# Side-chain changes in a minibinder against FliJ

The target is the flagellar export protein FliJ from Thiomicrorhabdus.

Target sequence: MSSRIQKIQTLVDLAEIEEGKSAKTFAELQSQYKHHLQQLEMLNAYVNEYAQANVSKGQAVSPIQILSTQAFVSKLQHAIQAESDKTDELLNLTERSREVWMEKRTRLNALKKLLAKLIQDRQARIDKQEQRFLDELSGQSFHKNSEENNGF

Starting minibinder: MTEEDKKLVAKLEKLLEKLKDPQYENDATPTEFLMELIKNAPPDSPHAKRGRKYGKFHLKSVTAHVKRLEQ

Modelled complex:
């Protein structure tokens, strides 16, 4: 009896550790994903604003000439591609880690429910045994009082 | 460059030293990029104004990112 409750309690403790580890992994990956997505959005916004500045070619001498060299444009395009690849990778990892976390959470909840039921069932058996004992005491006391009254 | 621009560039340069670790490769390239934009654009130009805007956002975002990973 106590051994089974203790075994299930041990499984709950282990499942809590596993759920916690998986929740931390998900949170870390989600944070990294959000960071790189923000960086990608920043680079795209800059490229769009750069393209608009090139359309407005009224400037005689400007840093745009420096920023529009083939080497600079190629470097910018490579940075955008690298961030895009990184965000795709992190999105997939985040989604998979969420699934793992949900599985660990479901297992933990199931084990907690089982533990609670085993404890409830044990308490019900203890209460029933106590009531039987009290009923036996009342019967002995009632029988004893009845004999004393009848004795003459 | 304005004094404000010099301070922002100095902060980005300091950040870039932390980003030499290969795990930050994707953060280092935009940091260098924004520094160059602020340094080379005329101070009153739209490009300089955007460089300051994105540079400030980038500095805050990447500094927080590095702190989370150093935990």
């Amino acid at each position: 009896m106590s051994s089974r409750i203790q075994k299930i309690q041990t499984l709950v403790d282990l499942a809590e550790i596993e759920e916690g580890k998986s929740a931390k992994t998900f949170a870390e990956l989600q944070s990294q994903y959000k960071h790189h997505l923000q960086q990608l959005e920043m680079l795209n916004a800059y490229v769009n604003e750069y393209a608009q500045a090139n359309v407005s070619k009224g400037q005689a001498v400007s840093p745009i000439q420096i920023l529009s060299t083939q080497a600079f444009v190629s470097k910018l395009q490579h940075a955008i591609q690298a961030e895009s690849d990184k965000t795709d990778e992190l999105l997939n990892l985040t989604e998979r880690s969420r699934e793992v976390w949900m599985e660990k959470r479901t297992r933990l909840n199931a084990l907690k429910k089982l533990l609670a039921k085993l404890i409830q069932d044990r308490q019900a058996r203890i209460d029933k045994q106590e009531q039987r004992f009290l009923d036996e005491l009342s019967g002995q006391s009632f029988h004893k009082n009845s004999e004393e009254n009848n004795g003459f | 460059m304005t004094e404000e621009d010099k301070k922002l560039v100095a902060k980005l340069e300091k950040l870039l030293e932390k980003l030499k670790d290969p795990q930050y490769e994707n953060d280092a390239t935009p940091t260098e990029f924004l520094m160059e934009l602020i340094k080379n654009a005329p101070p009153d130009s739209p490009h300089a104004k955007r460089g300051r805007k994105y540079g400030k956002f980038h500095l805050k975002s990447v500094t927080a990112h590095v702190k989370r990973l150093e935990q």

All structures and outcomes described here are model predictions, and none comes from an experiment.

## 1. Arg68Met

Arg68Met ranks worse than the parent, meaning the best design so far, which here is the starting sequence. Near the end of the binder's third helix, Arg68 donates a hydrogen bond to FliJ's Ser31. Methionine still rests against that serine but loses the bond, and elsewhere binder Tyr54 parts from target Ala45. A polar partner probably suits the serine hydroxyl better.

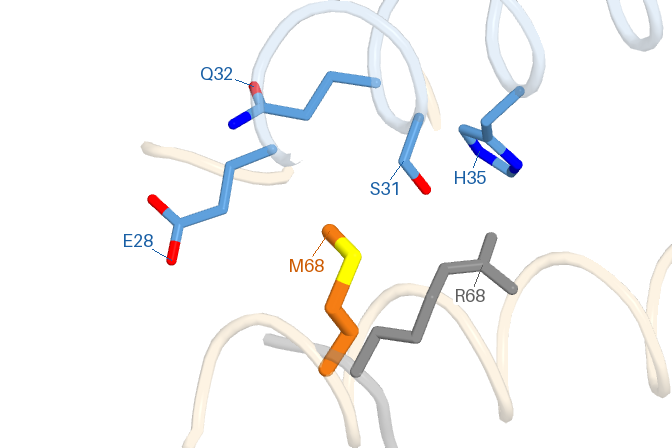
Arg68Met, with the old side chain in gray, the new one in orange, and target Glu28, Ser31, Gln32 and His35 in blue. The close-ups each come from a single predicted structure, whose polar contacts are dashed; a bond that most other predictions lack is treated as absent in the text.

## 2. Asp27Gln

Computed binding goes down sharply with Asp27Gln. In the binder's second helix, Asp27 hydrogen-bonds to target His35 while lying close to the like charge of target Glu83. A neutral amide could in principle keep the bond and ease the repulsion, yet the variant cannot be placed reliably on FliJ. The carboxylate may matter more than the nearby charge costs.

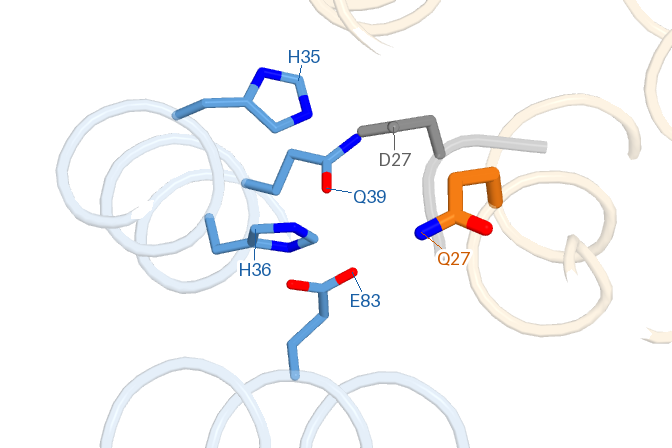
Asp27Gln beside target His35, His36, Gln39 and Glu83.

## 3. Pro42Phe

The Pro42Phe variant ranks far worse. Pro42 sits in the loop between the binder's second and third helices and leans on FliJ's Pro63. With phenylalanine, the predicted complex is too uncertain to read. Proline restricts the backbone, so the mutation may loosen a turn that positions both helices, or the larger ring may simply lack room.

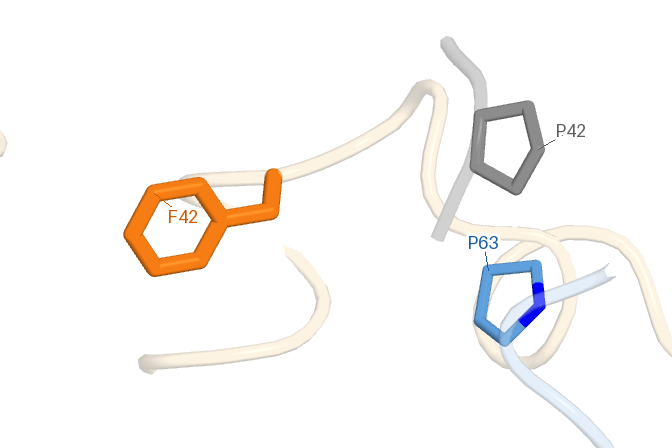
Pro42Phe laid onto the parent's pose, next to target Pro63.

## 4. Phe57His

Phe57His leaves computed binding about the same, and the parent keeps its phenylalanine. From the third helix, that ring lies against target Gln38, whereas the smaller, more polar histidine only grazes target Met42. Since the lighter contact carries no clear cost, this position seems to bear little of the load.

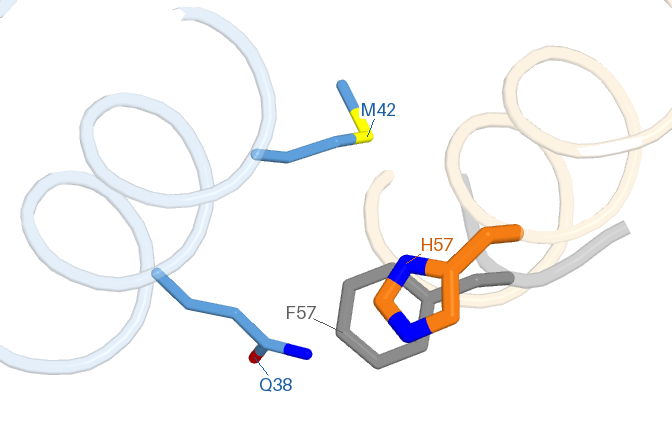
Phe57His with target Gln38 and Met42.

## 5. Asp27Leu

With Asp27Leu, the design ranks far worse. Leucine branches much as aspartate does, but it has no charge and its side chain cannot hydrogen-bond to target His35. No dependable binding arrangement emerges, which suggests that shape alone is not enough at this polar spot.

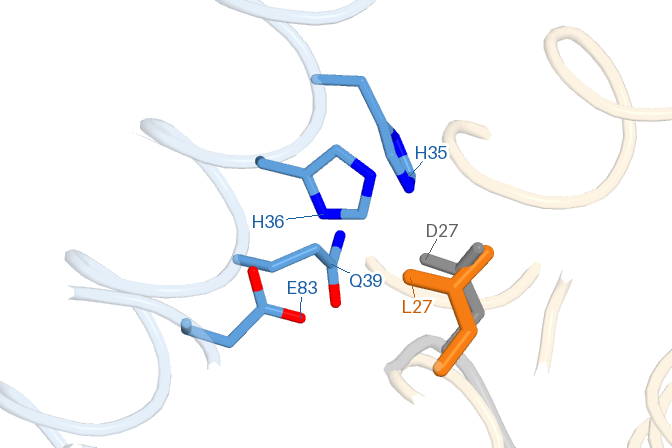
Asp27Leu overlaid on the parent's pose, among target His35, His36, Gln39 and Glu83.

## 6. Phe33Ile

Computed binding goes up with Phe33Ile, and this variant becomes the parent. In the second helix, Phe33 meets FliJ's Tyr46, Phe72 and Leu76. Isoleucine stays against Phe72 and Leu76 but exchanges the tyrosine for target Lys75. The patch is largely hydrophobic, as is the stem of a lysine, and a compact branched side chain may fit into it more comfortably than a broad ring.

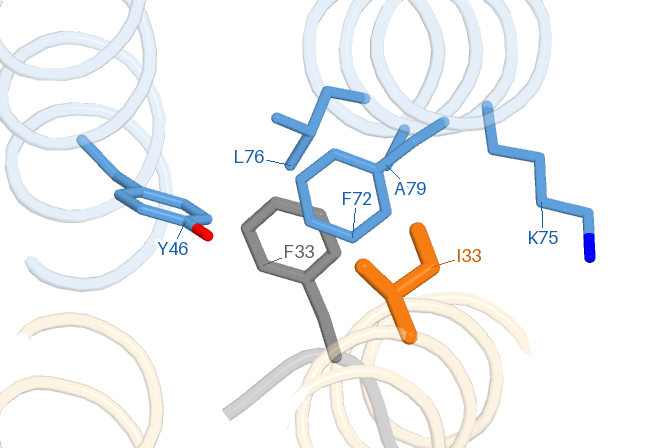
Phe33Ile with target Tyr46, Phe72, Lys75, Leu76 and Ala79.

## 7. Arg50Asp

Arg50Asp ranks better and is carried forward alongside Ile33. In the third helix, Arg50 lies against target Tyr46 and Glu49 and forms a salt bridge with the latter. Aspartate keeps the tyrosine contact but puts a negative charge near that glutamate, so the local chemistry does not explain the gain.

On the second helix, however, binder Thr29 now reaches target Lys75 and Ala79, and binder Glu32 forms a salt bridge with the same lysine. Removing the long arginine may let the whole binder settle differently.

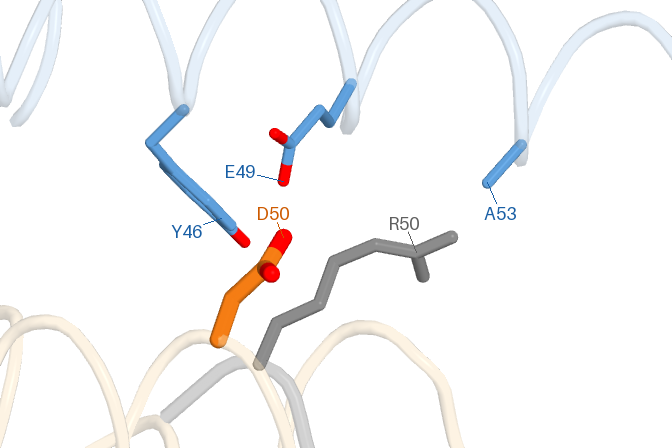
Arg50Asp near target Tyr46, Glu49 and Ala53.

## 8. Asp27Leu in the new parent

Made on top of Phe33Ile + Arg50Asp, Asp27Leu sends computed binding steeply down. The parent's Asp27 still hydrogen-bonds to target His35, and the leucine variant again has no trustworthy placement. The contacts gained farther along the second helix apparently cannot make up for losing the aspartate.

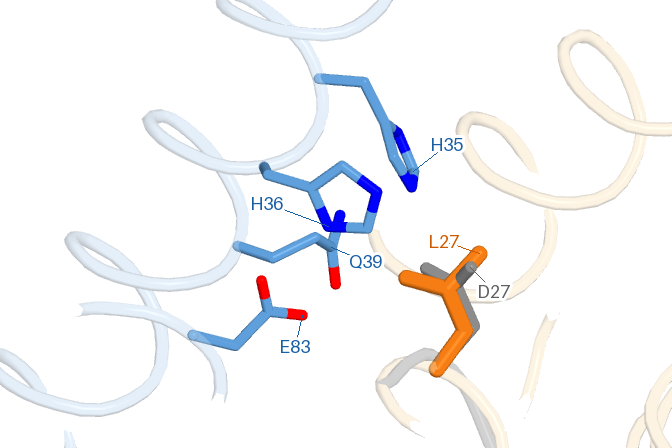
Asp27Leu laid onto the updated parent's pose, with target His35, His36, Gln39 and Glu83.

## 9. Asp27Glu

Asp27Glu ranks about level with the parent and is not kept. Glutamate preserves the hydrogen bond to target His35, as well as the proximity to target Glu83. Other contacts shuffle: binder Pro30 gains target Ala79 and binder His58 gains target Met42, while binder Asn26, Val62 and Leu69 lose FliJ's Lys86, His35 and Gln32, respectively. Glutamine is nearly the same size and fared much worse in the starting design, which points to the carboxylate as the important feature.

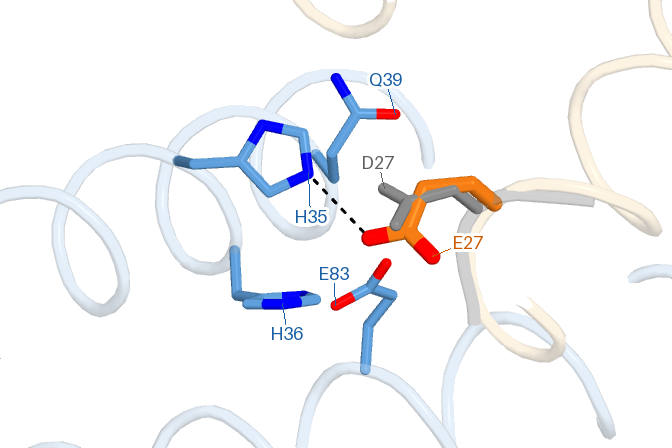
Asp27Glu alongside target His35, His36, Gln39 and Glu83.

## 10. Tyr54Trp

Tyr54Trp takes computed binding a long way down. From the third helix, Tyr54 nestles against target Met42, Ala45 and Tyr46 and hydrogen-bonds to target Glu49. Tryptophan retains all of this and also presses against the glutamate. The losses fall on the second helix, where binder Asn26 leaves target Ala82 and binder Thr29 leaves target Lys75 and Ala79. The bulkier ring may be levering that helix away.

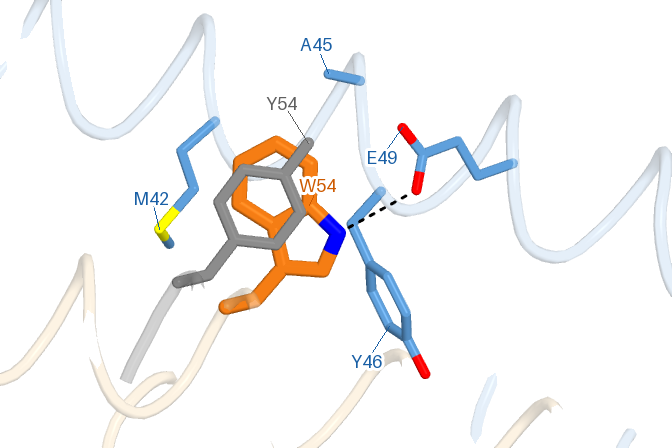
Tyr54Trp with target Met42, Ala45, Tyr46 and Glu49.

## 11. Asn26Tyr

The design ranks far worse with Asn26Tyr. Asn26, early in the second helix, touches FliJ's Ala82 and Lys86. Once it becomes tyrosine, the model cannot settle on how the proteins meet, so there are no new contacts to interpret. A large aromatic ring could plausibly crowd a place that accommodates a small amide.

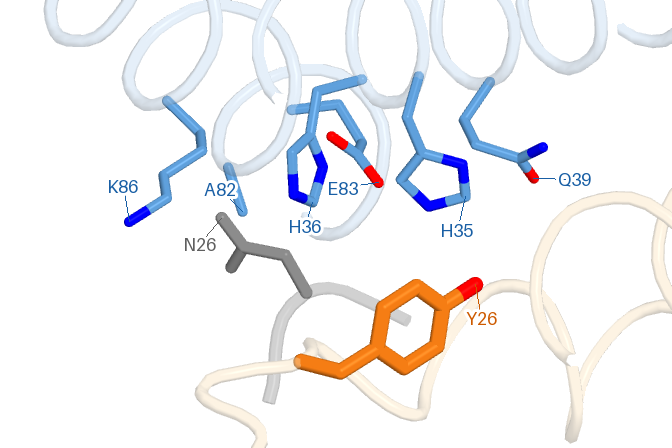
Asn26Tyr superimposed on the parent's pose, with target residues including Ala82, Glu83 and Lys86.

## 12. Ser61Leu

Computed binding holds roughly steady with Ser61Leu, so serine stays. This third-helix residue only brushes target His35, Gln38 and Gln39, and leucine makes fuller contact with the histidine and Gln38. Those neighbours are polar, so covering them with hydrocarbon may bring little net benefit.

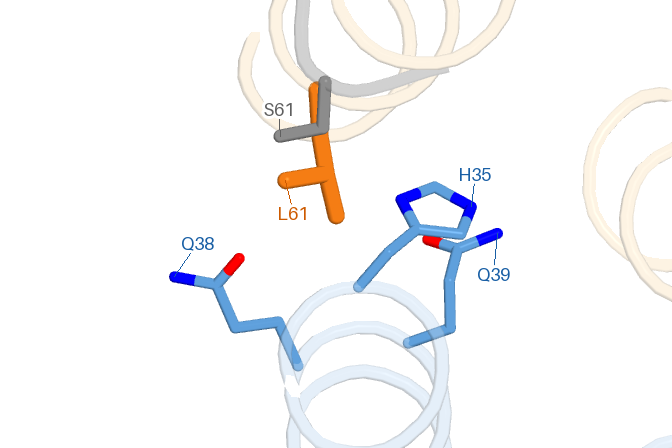
Ser61Leu facing target His35, Gln38 and Gln39.

## 13. Leu37Tyr

Leu37Tyr makes little difference to the ranking and is not carried forward. In the second helix, Leu37 sits against target Tyr46 and Phe72, and tyrosine extends this aromatic cluster to target Tyr50. Binder Leu34 also gains target Tyr46, and binder His58 gains target Met42. In exchange, binder Thr29 loses target Lys75 and Ala79, and the salt bridge from binder Glu32 breaks. The gains and losses may roughly cancel.

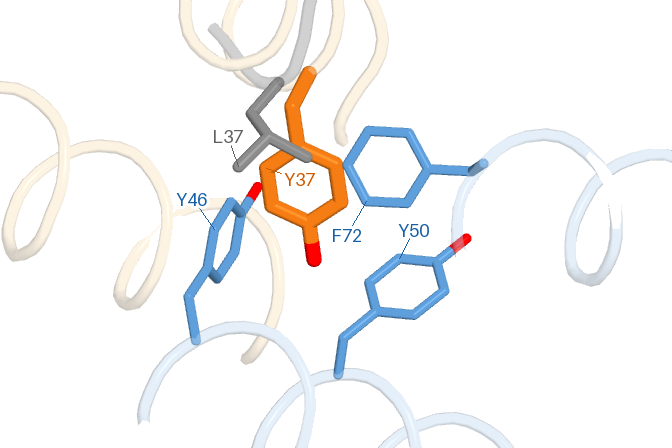
Leu37Tyr among target Tyr46, Tyr50 and Phe72.

## 14. His65Leu

His65Leu ranks much worse than the parent. Late in the third helix, histidine and leucine both rest on target His35. Elsewhere, binder Asn26 loses target Ala82 and binder Leu69 loses target Gln32. These changes hardly account for so large a drop, though a flat, polar ring may suit this surface better than an aliphatic side chain.

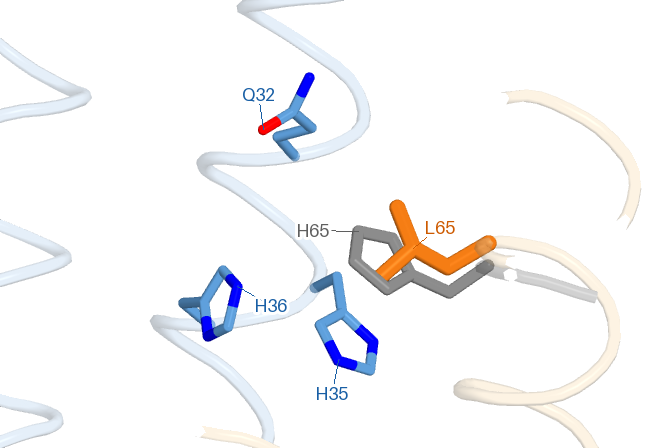
His65Leu next to target Gln32, His35 and His36.

## 15. Val62Glu

With Val62Glu, computed binding goes down heavily. Val62 offers target His35 a small nonpolar surface from the third helix, and the glutamate variant yields no convincing complex. Although an acid at binder position 27 pairs with this same histidine, one here may be too long or too costly to bury.

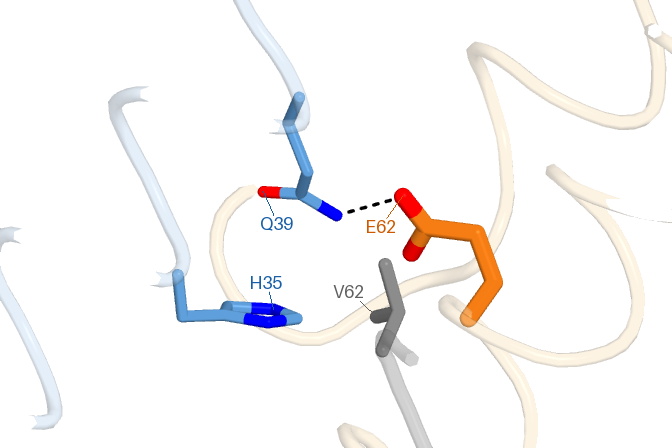
Val62Glu with target His35 and Gln39.

## 16. His47Leu

The His47Leu variant ranks far worse. Near the start of the third helix, His47 hydrogen-bonds to target Tyr46 and lies against target Tyr50. Leucine keeps the Tyr50 contact but cannot make the bond. Binder Thr29 also separates from target Lys75 and Ala79, and binder Glu32 loses its salt bridge. The histidine's hydrogen bond may therefore help set the angle of the whole binder.

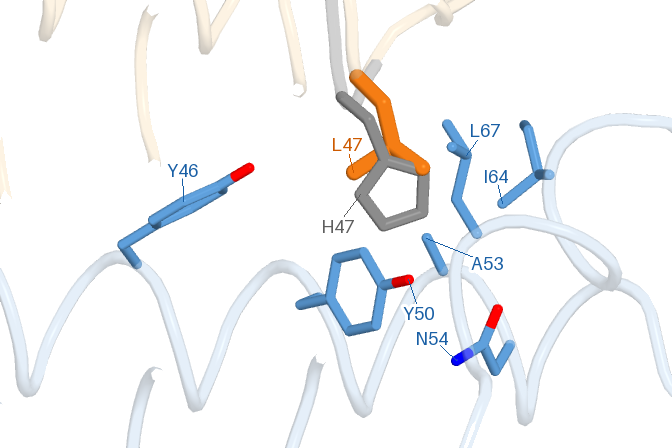
His47Leu with target residues including Tyr46, Tyr50, Ile64 and Leu67.

## 17. Asp27Thr

Computed binding goes far down with Asp27Thr. The parent's hydrogen bond to target His35 gives way to a complex too doubtful to interpret. Threonine can form hydrogen bonds, but it is short, uncharged and less suited to a helix. Together with the glutamine, leucine and glutamate variants, it supports the inference that this position needs an acid.

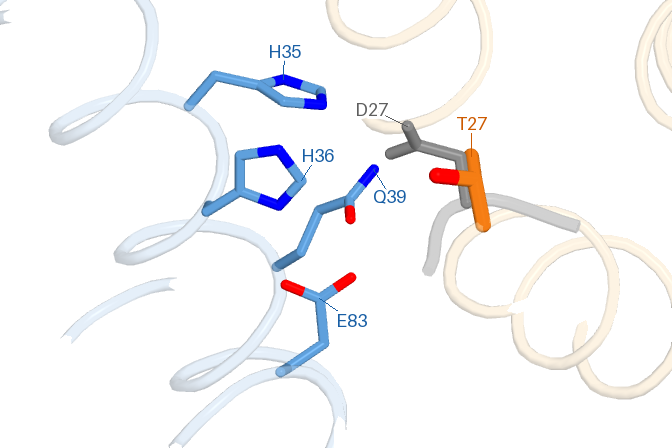
Asp27Thr placed on the parent's pose, near target His35, His36, Gln39 and Glu83.

## 18. Pro30Ile

Pro30Ile ranks better and becomes the parent. Pro30 touches target Leu43 from within the second helix, and isoleucine holds that contact while reaching target Glu83. Binder Asp27 now rests against target His35, binder Glu36 meets target Phe72, and binder His47 meets target Ile64. Binder Asn26 and Thr29 give up FliJ's Lys86 and Ala79, respectively.

Isoleucine offers more hydrophobic surface and restores the backbone amide hydrogen that proline lacks. The gain could come from closer packing, a more regular helix or both.

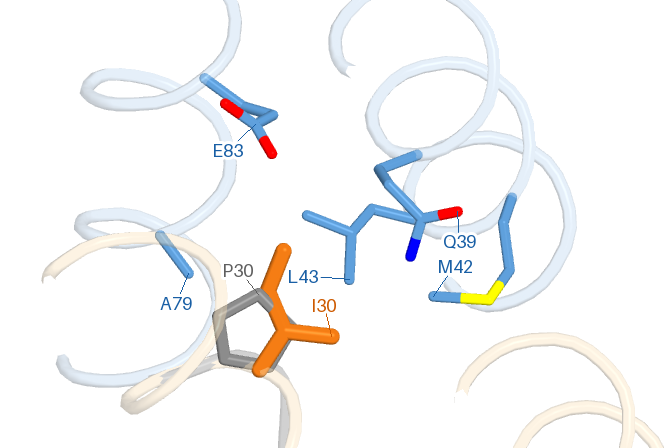
Pro30Ile with target Gln39, Met42, Leu43, Ala79 and Glu83.

## The resulting design

The best design carries Pro30Ile + Phe33Ile + Arg50Asp. It ranks far better than the start, and its interface is predicted with confidence.

Final sequence: MTEEDKKLVAKLEKLLEKLKDPQYENDATITEILMELIKNAPPDSPHAKDGRKYGKFHLKSVTAHVKRLEQ

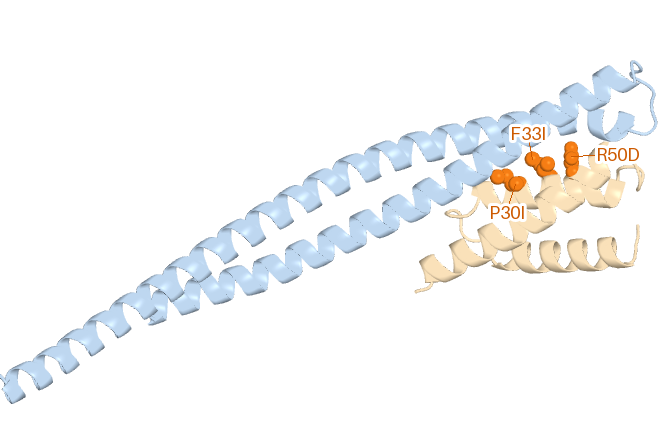
The whole final complex, with FliJ in pale blue, the binder in pale orange and the side chains that differ from the start as orange spheres.

## What FliJ wants from a binder

The predictions favor branched hydrophobic side chains along the binder's second helix. Ile30 meets target Leu43, and Ile33 meets target Phe72, Lys75 and Leu76. Binder Leu37 continues the stripe toward target Tyr46 and Leu67, though tyrosine fares about as well there.

Around this core, the predictions favor specific polar groups. Binder position 27 calls for aspartate or glutamate facing target His35, despite the nearby target Glu83. On the third helix, His47 hydrogen-bonds to target Tyr46, Tyr54 to target Glu49 and Arg68 to target Ser31, while binder Val62 and His65 both lie against target His35. At binder position 50, aspartate is preferred to a salt-bridging arginine, possibly because it lets binder Thr29 and Glu32 engage target Lys75.

The binder changes to avoid, by these predictions, are a neutral residue at 27, leucine at 47 or 65, methionine at 68, glutamate at 62, and added aromatic bulk at 26, 42 or 54. Positions 57 and 61 tolerate the replacements tried. Extra local contact is no guarantee of better computed binding, so each side chain is best judged by its effect across both helices.